# Fitting a nanobody to the helices of RaiA

How does a binder hold a helical surface rich in acidic side chains? Charged and polar groups give up favorable contact with water when buried, so an interface has to repay that cost through pairing and fit. Here the target is ribosome-associated translation inhibitor RaiA from Pseudomonadaceae, and the binder is a nanobody. All structures and binding effects are computational predictions, with no experimental measurements behind them.

Target sequence: MQILVNSNHSVDVTSSLEEHVKATVESELERFDDQLTRVEVHLNDENSGKSGPQDKRCQMEARVKGHEPISTSHKADSLNLAIDGCAEKLSHALAHALDKKLNHH

Starting nanobody: QVQLVETGGGLVQAGGSLRLSCVASGGNFRINHMGWFRQAPGKERDFVAGIIYKRGRTYYQDSVKGRFTISRDNAKNTVYLQMNSLKPEDTAVYYCKAVVRGRGGGYGSSRVWGRGTLVTVSS

Co-folded model of the target and the binder:
Amino acid sequence: MQILVNSNHSVDVTSSLEEHVKATVESELERFDDQLTRVEVHLNDENSGKSGPQDKRCQMEARVKGHEPISTSHKADSLNLAIDGCAEKLSHALAHALDKKLNHH
Amino acid sequence: QVQLVETGGGLVQAGGSLRLSCVASGGNFRINHMGWFRQAPGKERDFVAGIIYKRGRTYYQDSVKGRFTISRDNAKNTVYLQMNSLKPEDTAVYYCKAVVRGRGGGYGSSRVWGRGTLVTVSS
Repeated sequence: MQILVNSNHSVDVTSSLEEHVKATVESELERFDDQLTRVEVHLNDENSGKSGPQDKRCQMEARVKGHEPISTSHKADSLNLAIDGCAEKLSHALAHALDKKLNHH
Repeated sequence: QVQLVETGGGLVQAGGSLRLSCVASGGNFRINHMGWFRQAPGKERDFVAGIIYKRGRTYYQDSVKGRFTISRDNAKNTVYLQMNSLKPEDTAVYYCKAVVRGRGGGYGSSRVWGRGTLVTVSS
């Protein structure tokens, strides 16, 4: 699968962040690799580092062969935590959507 | 419960080397992937390097490529970070992270962190 990392202007996507996204998505979704063409990841910082509840947000959209795309999102105190939570949610959503095919293999 | 123990941190001169080790133990689990993060004072915890267990593929942030090498010993559930050509900018607490699954198959993945090991690089 291809992994694309994007952000709005509020997040500087460093190599540290991009490599963390790629490692996380590849490992969490590897059992679906044959069914996915790409995963698009969108990172946002809705408060730009200001006080208050953290609004680091990660959205992920998986492009599934023969199916509509599947998307999840997660907010957390840091981008690293948002990425982790979002990937876990996406893995569960893919499993739910594709369980019949996976259970027979 | 799965626990991670880091060793190998310490004080080293710029240009020197250190090797970090992280051993995963406790309970019945399979490792999905492991990696290293670091946190310098006043900064967020940054990804440094990772390794995916199934294919052995490695990931590195740009500032450490060519200087750091992540490797694993599957038999010991251990990951290593060989750090060469160290710079003062590498000074941080280094944390091991693992994503694991239970052997029961019905459990989702869990994320586990070590306590960290301090690396100080003097100029």

Numbering is sequential along each chain, without an antibody scheme. Every mutation is in the binder, and each round is compared with the best design so far.

## Round 1: K to S at position 54, R to K at position 111

Does this pair strengthen binding?

Result: No, predicted binding gets weaker. In CDR2, S54 hydrogen-bonds to the target's E30, which K54 rested against. In CDR3, R111 formed salt bridges with the target's E28, D84 and E88; K111 loses the bridge and backbone hydrogen bond to D84. Lysine may span these acids less well, though either mutation could be responsible.

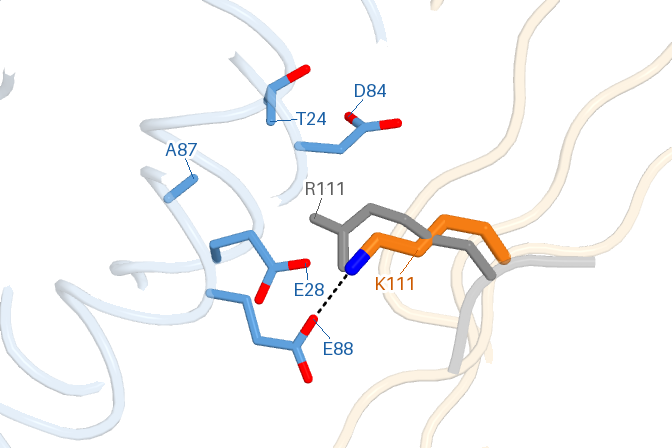
R to K at position 111 near target E28, D84 and E88, with the old side chain gray, the new one orange and target residues blue. Only one of the repeated predictions is pictured each time, with dashes for its possible hydrogen bonds; the text goes by what most predictions agree on, which may be fewer bonds.

## Round 2: N to R at position 32

Does this mutation undermine what the starting design does well?

Result: No, it keeps pace in the prediction. This CDR1 residue trades hydrogen bonds with the target's S27 for a salt bridge to E28, apparently an even exchange. The starting design stays.

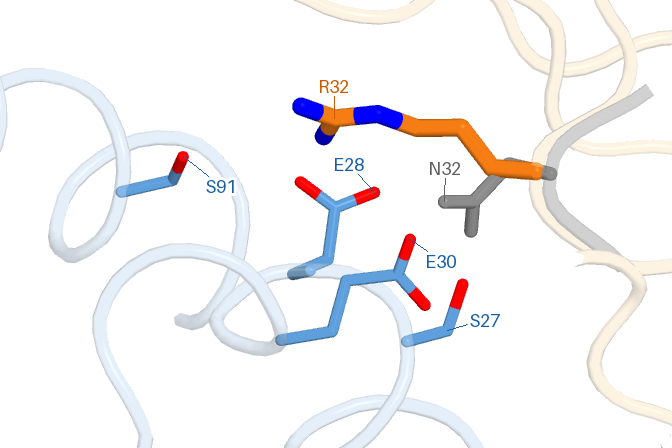
N to R at position 32, with target S27 and E28.

## Round 3: Y to T at position 59

Does this CDR2 mutation disrupt association with the target?

Result: No, modelled association is about the same. Y59 lay against the target's K22 and A23 and hydrogen-bonded to E26. The binder shifts, and the smaller T59 hydrogen-bonds to the target's H20 instead, which may compensate. It is not carried forward.

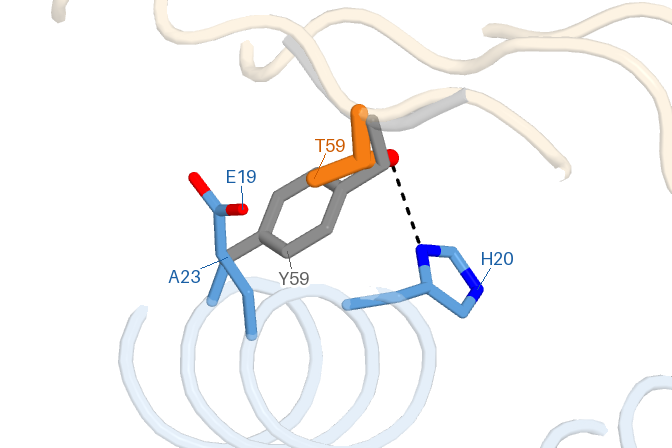
Y to T at position 59, with the old binder laid onto the new pose near target E19, H20 and A23.

## Round 4: N to D at position 32, Y to L at position 59, R to N at position 111

If this variant were made, would it lose grip?

Result: Yes, its grip is expected to loosen. The pose shifts, and D32 loses the hydrogen bonds to the target's S27. L59 touches the target's E19 and A23 but cannot hydrogen-bond to E26. Neutral N111 replaces the arginine's salt bridges with hydrogen bonds to E88. Any of these losses could contribute.

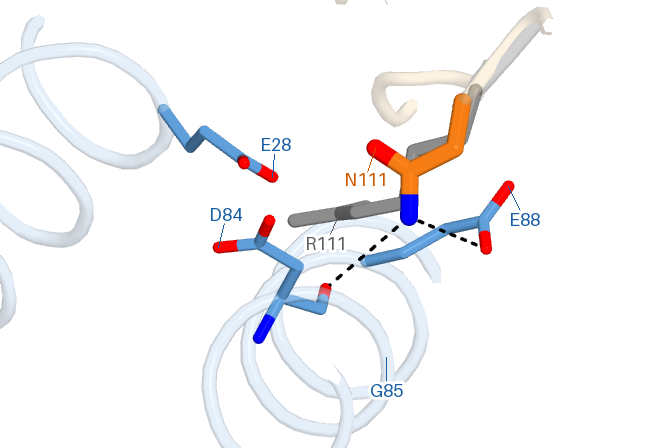
R to N at position 111, with the old binder laid onto the new pose near target E28, D84 and E88.

## Round 5: G to R at position 108, R to Y at position 111

Do these CDR3 mutations strengthen binding?

Result: Yes, computed binding is stronger, and both are carried forward. G108 only grazed the target's H92, whereas R108 forms a salt bridge with E88. Y111 gives up the arginine's bridges but lies against the target's D84 and hydrogen-bonds to its backbone and to E28. The two plausibly divide the work, one supplying charge and the other a broad ring.

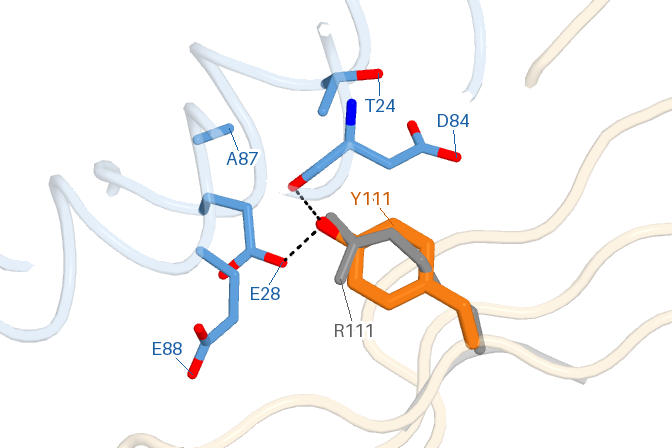
R to Y at position 111, with target T24, E28, D84 and E88.

## Round 6: Y to V at position 59

Does this mutation undermine the best design so far?

Result: Yes, it undermines predicted binding severely. V59 touches the target's E19, abandoning K22, A23 and E26. Valine is about the size of threonine, which was tolerated in the starting design, but lacks a hydroxyl and finds no substitute hydrogen bond. That may explain the difference.

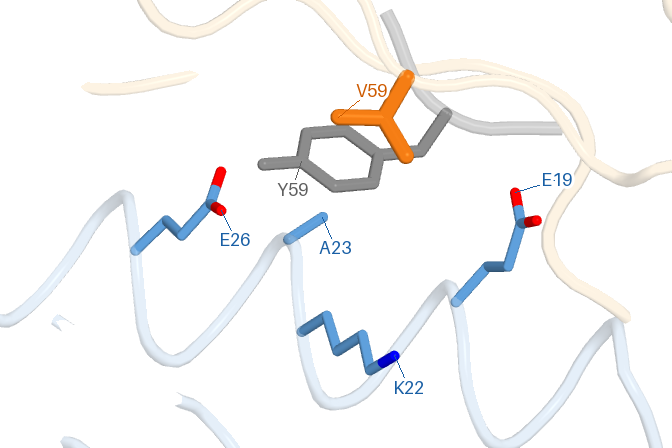
Y to V at position 59, with target E19, K22, A23 and E26.

## Round 7: V to I at position 99

Does this CDR3 mutation disrupt association?

Result: No, modelled association is promoted, and I99 is kept. V99 just brushed the target's E28, while I99 also comes lightly against T24 and S27. The binder's Y111 gains contact with E28, though its N32 loosens from S27. The extra carbon probably improves the local fit.

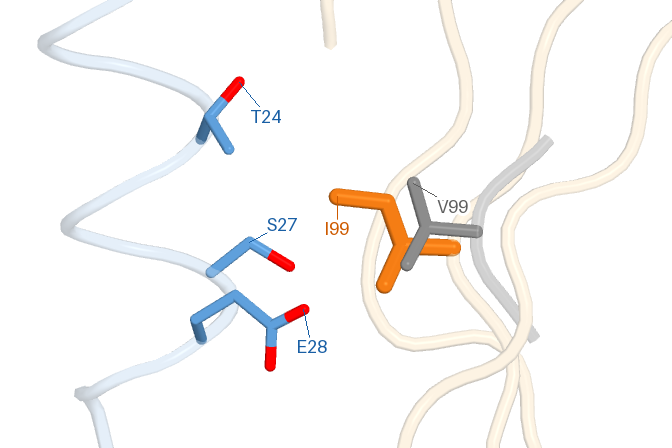
V to I at position 99, with target T24, S27 and E28.

## Round 8: Y to N at position 59, S to N at position 109

Would this variant lose grip?

Result: Yes, its predicted grip loosens greatly. N59 hydrogen-bonds to the target's E19 but gives up the tyrosine's contacts with K22, A23 and E26. In CDR3, N109 loses the serine's hydrogen bond to the target's E28 and finds no lasting partner. The two effects cannot be separated.

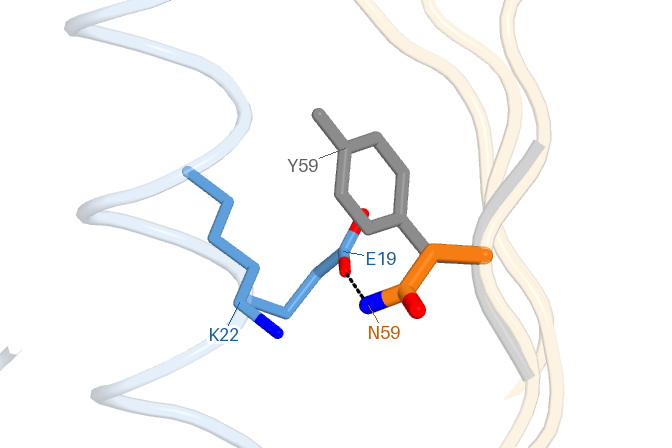
Y to N at position 59, with the old binder laid onto the new pose near target E19 and K22.

## Round 9: N to L at position 32, I to V at position 52, T to K at position 58

Does this trio strengthen binding?

Result: Yes, binding is predicted to strengthen, and all three are carried forward. L32, like the asparagine, only skims the target. In CDR2, V52 keeps contact with the target's E26 but leaves A23 and S27, and position 58 makes no sustained contact before or after. The binder's R57 and Y59 now lie against E26, and its H33 hydrogen-bonds to S27. Neighbors may settle better, but no single mutation can take the credit.

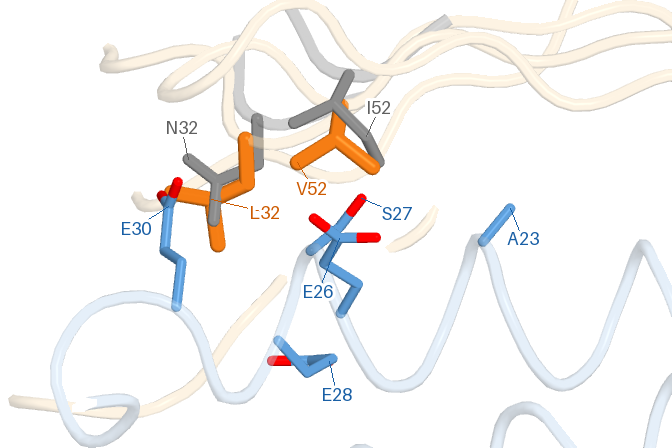
I to V at position 52 and N to L at position 32, with target A23, E26, S27 and E28.

## Round 10: R to P at position 30, I to G at position 99, S to Q at position 109

Do these mutations undermine the best design so far?

Result: Yes, computed binding falls sharply. Position 30 in CDR1 stays off the target, and G99 loses the isoleucine's contact with the target's E28. Q109 hydrogen-bonds to S27 instead of E28, while the binder's R57 loses its salt bridge to E26. Lost packing or altered loop shape could be responsible.

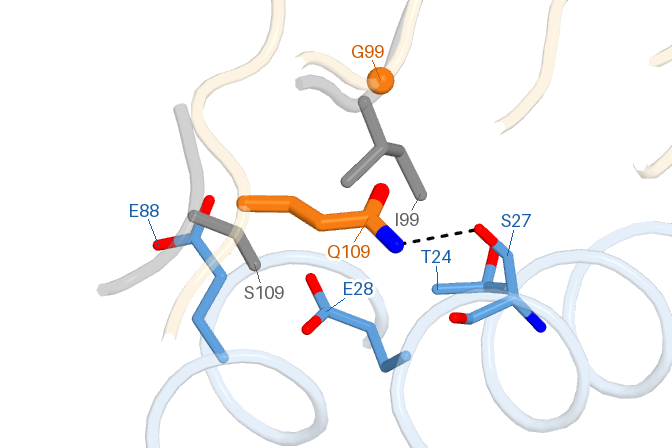
S to Q at position 109 and I to G at position 99, with target T24, S27 and E28.

## Round 11: Y to G at position 107

Does this CDR3 mutation disrupt association?

Result: No, predicted association is essentially unaffected. Y107 rested on the target's R31 and A95 and hydrogen-bonded to D99, and glycine loses all of this. These contacts seem to contribute little on balance. The best design so far stands.

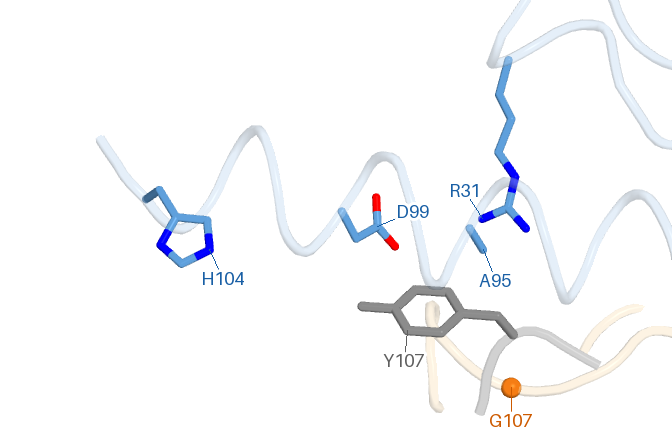
Y to G at position 107, with target R31, A95 and D99.

## Round 12: R to Y at position 30, S to D at position 109

Would this variant lose grip?

Result: No, its modelled grip stays about the same, and neither mutation is kept. Y30, like the arginine, has no stable target contact. D109 replaces the hydrogen bond to the target's E28 with a close approach of like charges. A new hydrogen bond from its backbone to E88 may offset the repulsion.

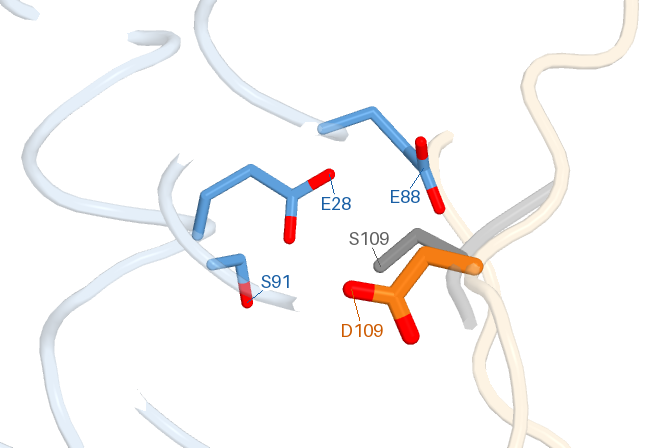
S to D at position 109, with target E28, E88 and S91.

## Round 13: Y to D at position 59

Does this mutation strengthen binding?

Result: No, predicted binding gets far weaker, and the binder cannot be placed reliably. The tyrosine's contacts are therefore the only guide. Aspartate removes the ring that covered the target's K22 and A23, and its charge would probably be repelled by E19 and E26.

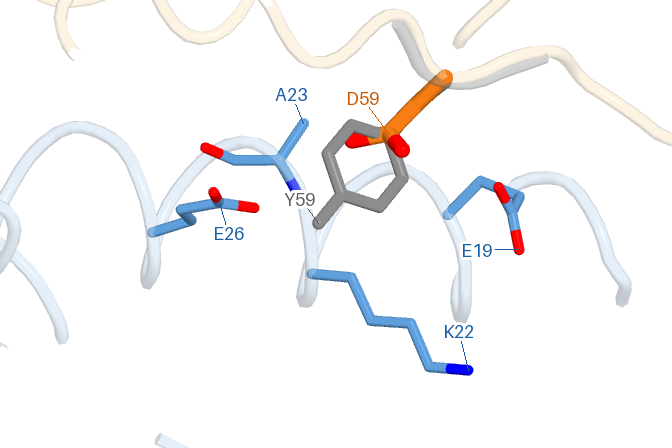
Y to D at position 59, with the variant laid onto the earlier pose near target E19, K22, A23 and E26.

## Round 14: H to L at position 33, G to D at position 102, Y to G at position 107

Does this trio undermine the best design so far?

Result: No, it keeps pace in the model, but is not adopted. In CDR1, L33 trades the hydrogen bond to the target's S27 for contact with A23, while the binder's L32 and V52 settle against S27. Position 102 in CDR3 stays clear of the target, and G107 again sheds the tyrosine's contacts.

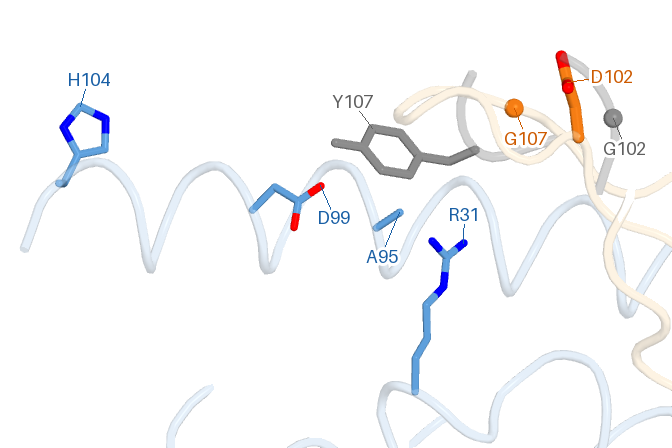
Y to G at position 107 and G to D at position 102, with target R31, A95 and D99.

## Round 15: H to A at position 33

Does this mutation disrupt association?

Result: No, computed association is about unchanged. A33 loses the hydrogen bond and hardly reaches the target's S27, but the binder's V52 gains contact with A23 and S27. Neighbors apparently cover for the histidine. The mutation is not carried forward.

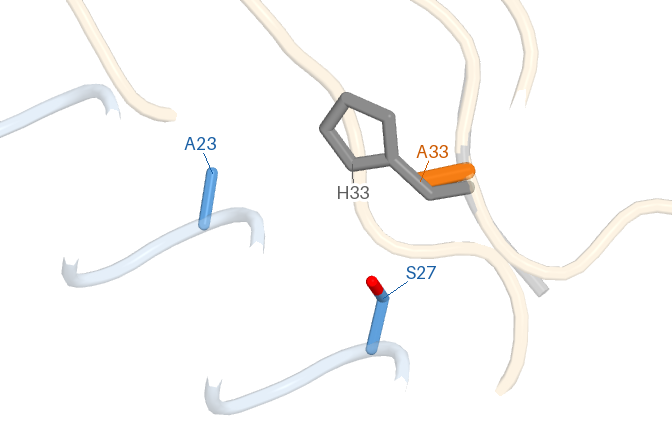
H to A at position 33, with target A23 and S27.

## Round 16: V to A at position 52, K to L at position 97, Y to R at position 111

Would this variant lose grip?

Result: Yes, its grip is expected to loosen greatly. A52 retains only faint contact with the target's E26 and S27. In CDR3, L97 loses the lysine's salt bridge to the target's D84 and hydrogen bond to H20. R111 bridges to E28 and D84 but lacks the tyrosine's contacts with T24 and E88. The new bridges seem unable to repay the combined losses.

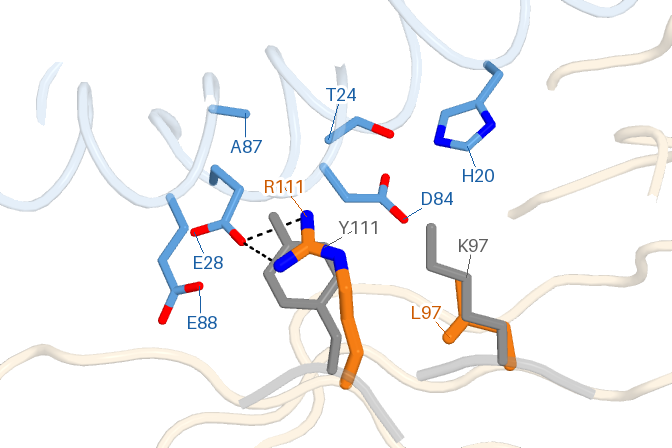
Y to R at position 111 and K to L at position 97, with target H20, T24, E28, D84 and E88.

## What does this target want from a binder?

The best design overall comes from round 9 and is predicted to bind far better than the start, with a confidently modelled interface. It carries L32, V52, K58, I99, R108 and Y111.

Final nanobody: QVQLVETGGGLVQAGGSLRLSCVASGGNFRILHMGWFRQAPGKERDFVAGIVYKRGRKYYQDSVKGRFTISRDNAKNTVYLQMNSLKPEDTAVYYCKAIVRGRGGGYRSSYVWGRGTLVTVSS

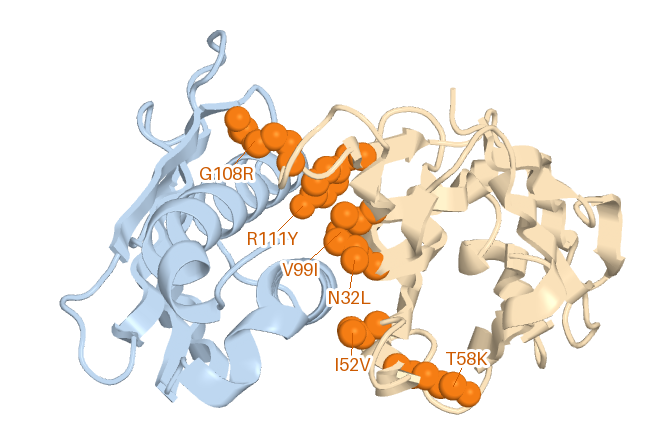
The final complex, with the target pale blue, the binder pale orange and side chains that differ from the start as orange spheres.

The predictions favor tyrosine at binder position 59, covering the target's K22 and A23 and hydrogen-bonding to E26. Only threonine keeps pace there, in a shifted pose. In CDR3 they favor isoleucine at 99 beside the target's E28, and the pairing of R108, which meets E88, with Y111, which spreads across T24, E28, D84 and E88.

The binder's K97 and R57 supply positive charge to the target's D84 and E26, while framework residues F37 and F47 rest against its H20. None of these is tested alone. Binder positions 33 and 107 appear tolerant despite their contacts.

The predictions argue against valine or aspartate at binder position 59 and, less certainly because other mutations came along, against stripping the side chain from 99 or the charge from 97. Even on this acidic surface, they favor salt bridges combined with close fit over positive charge alone.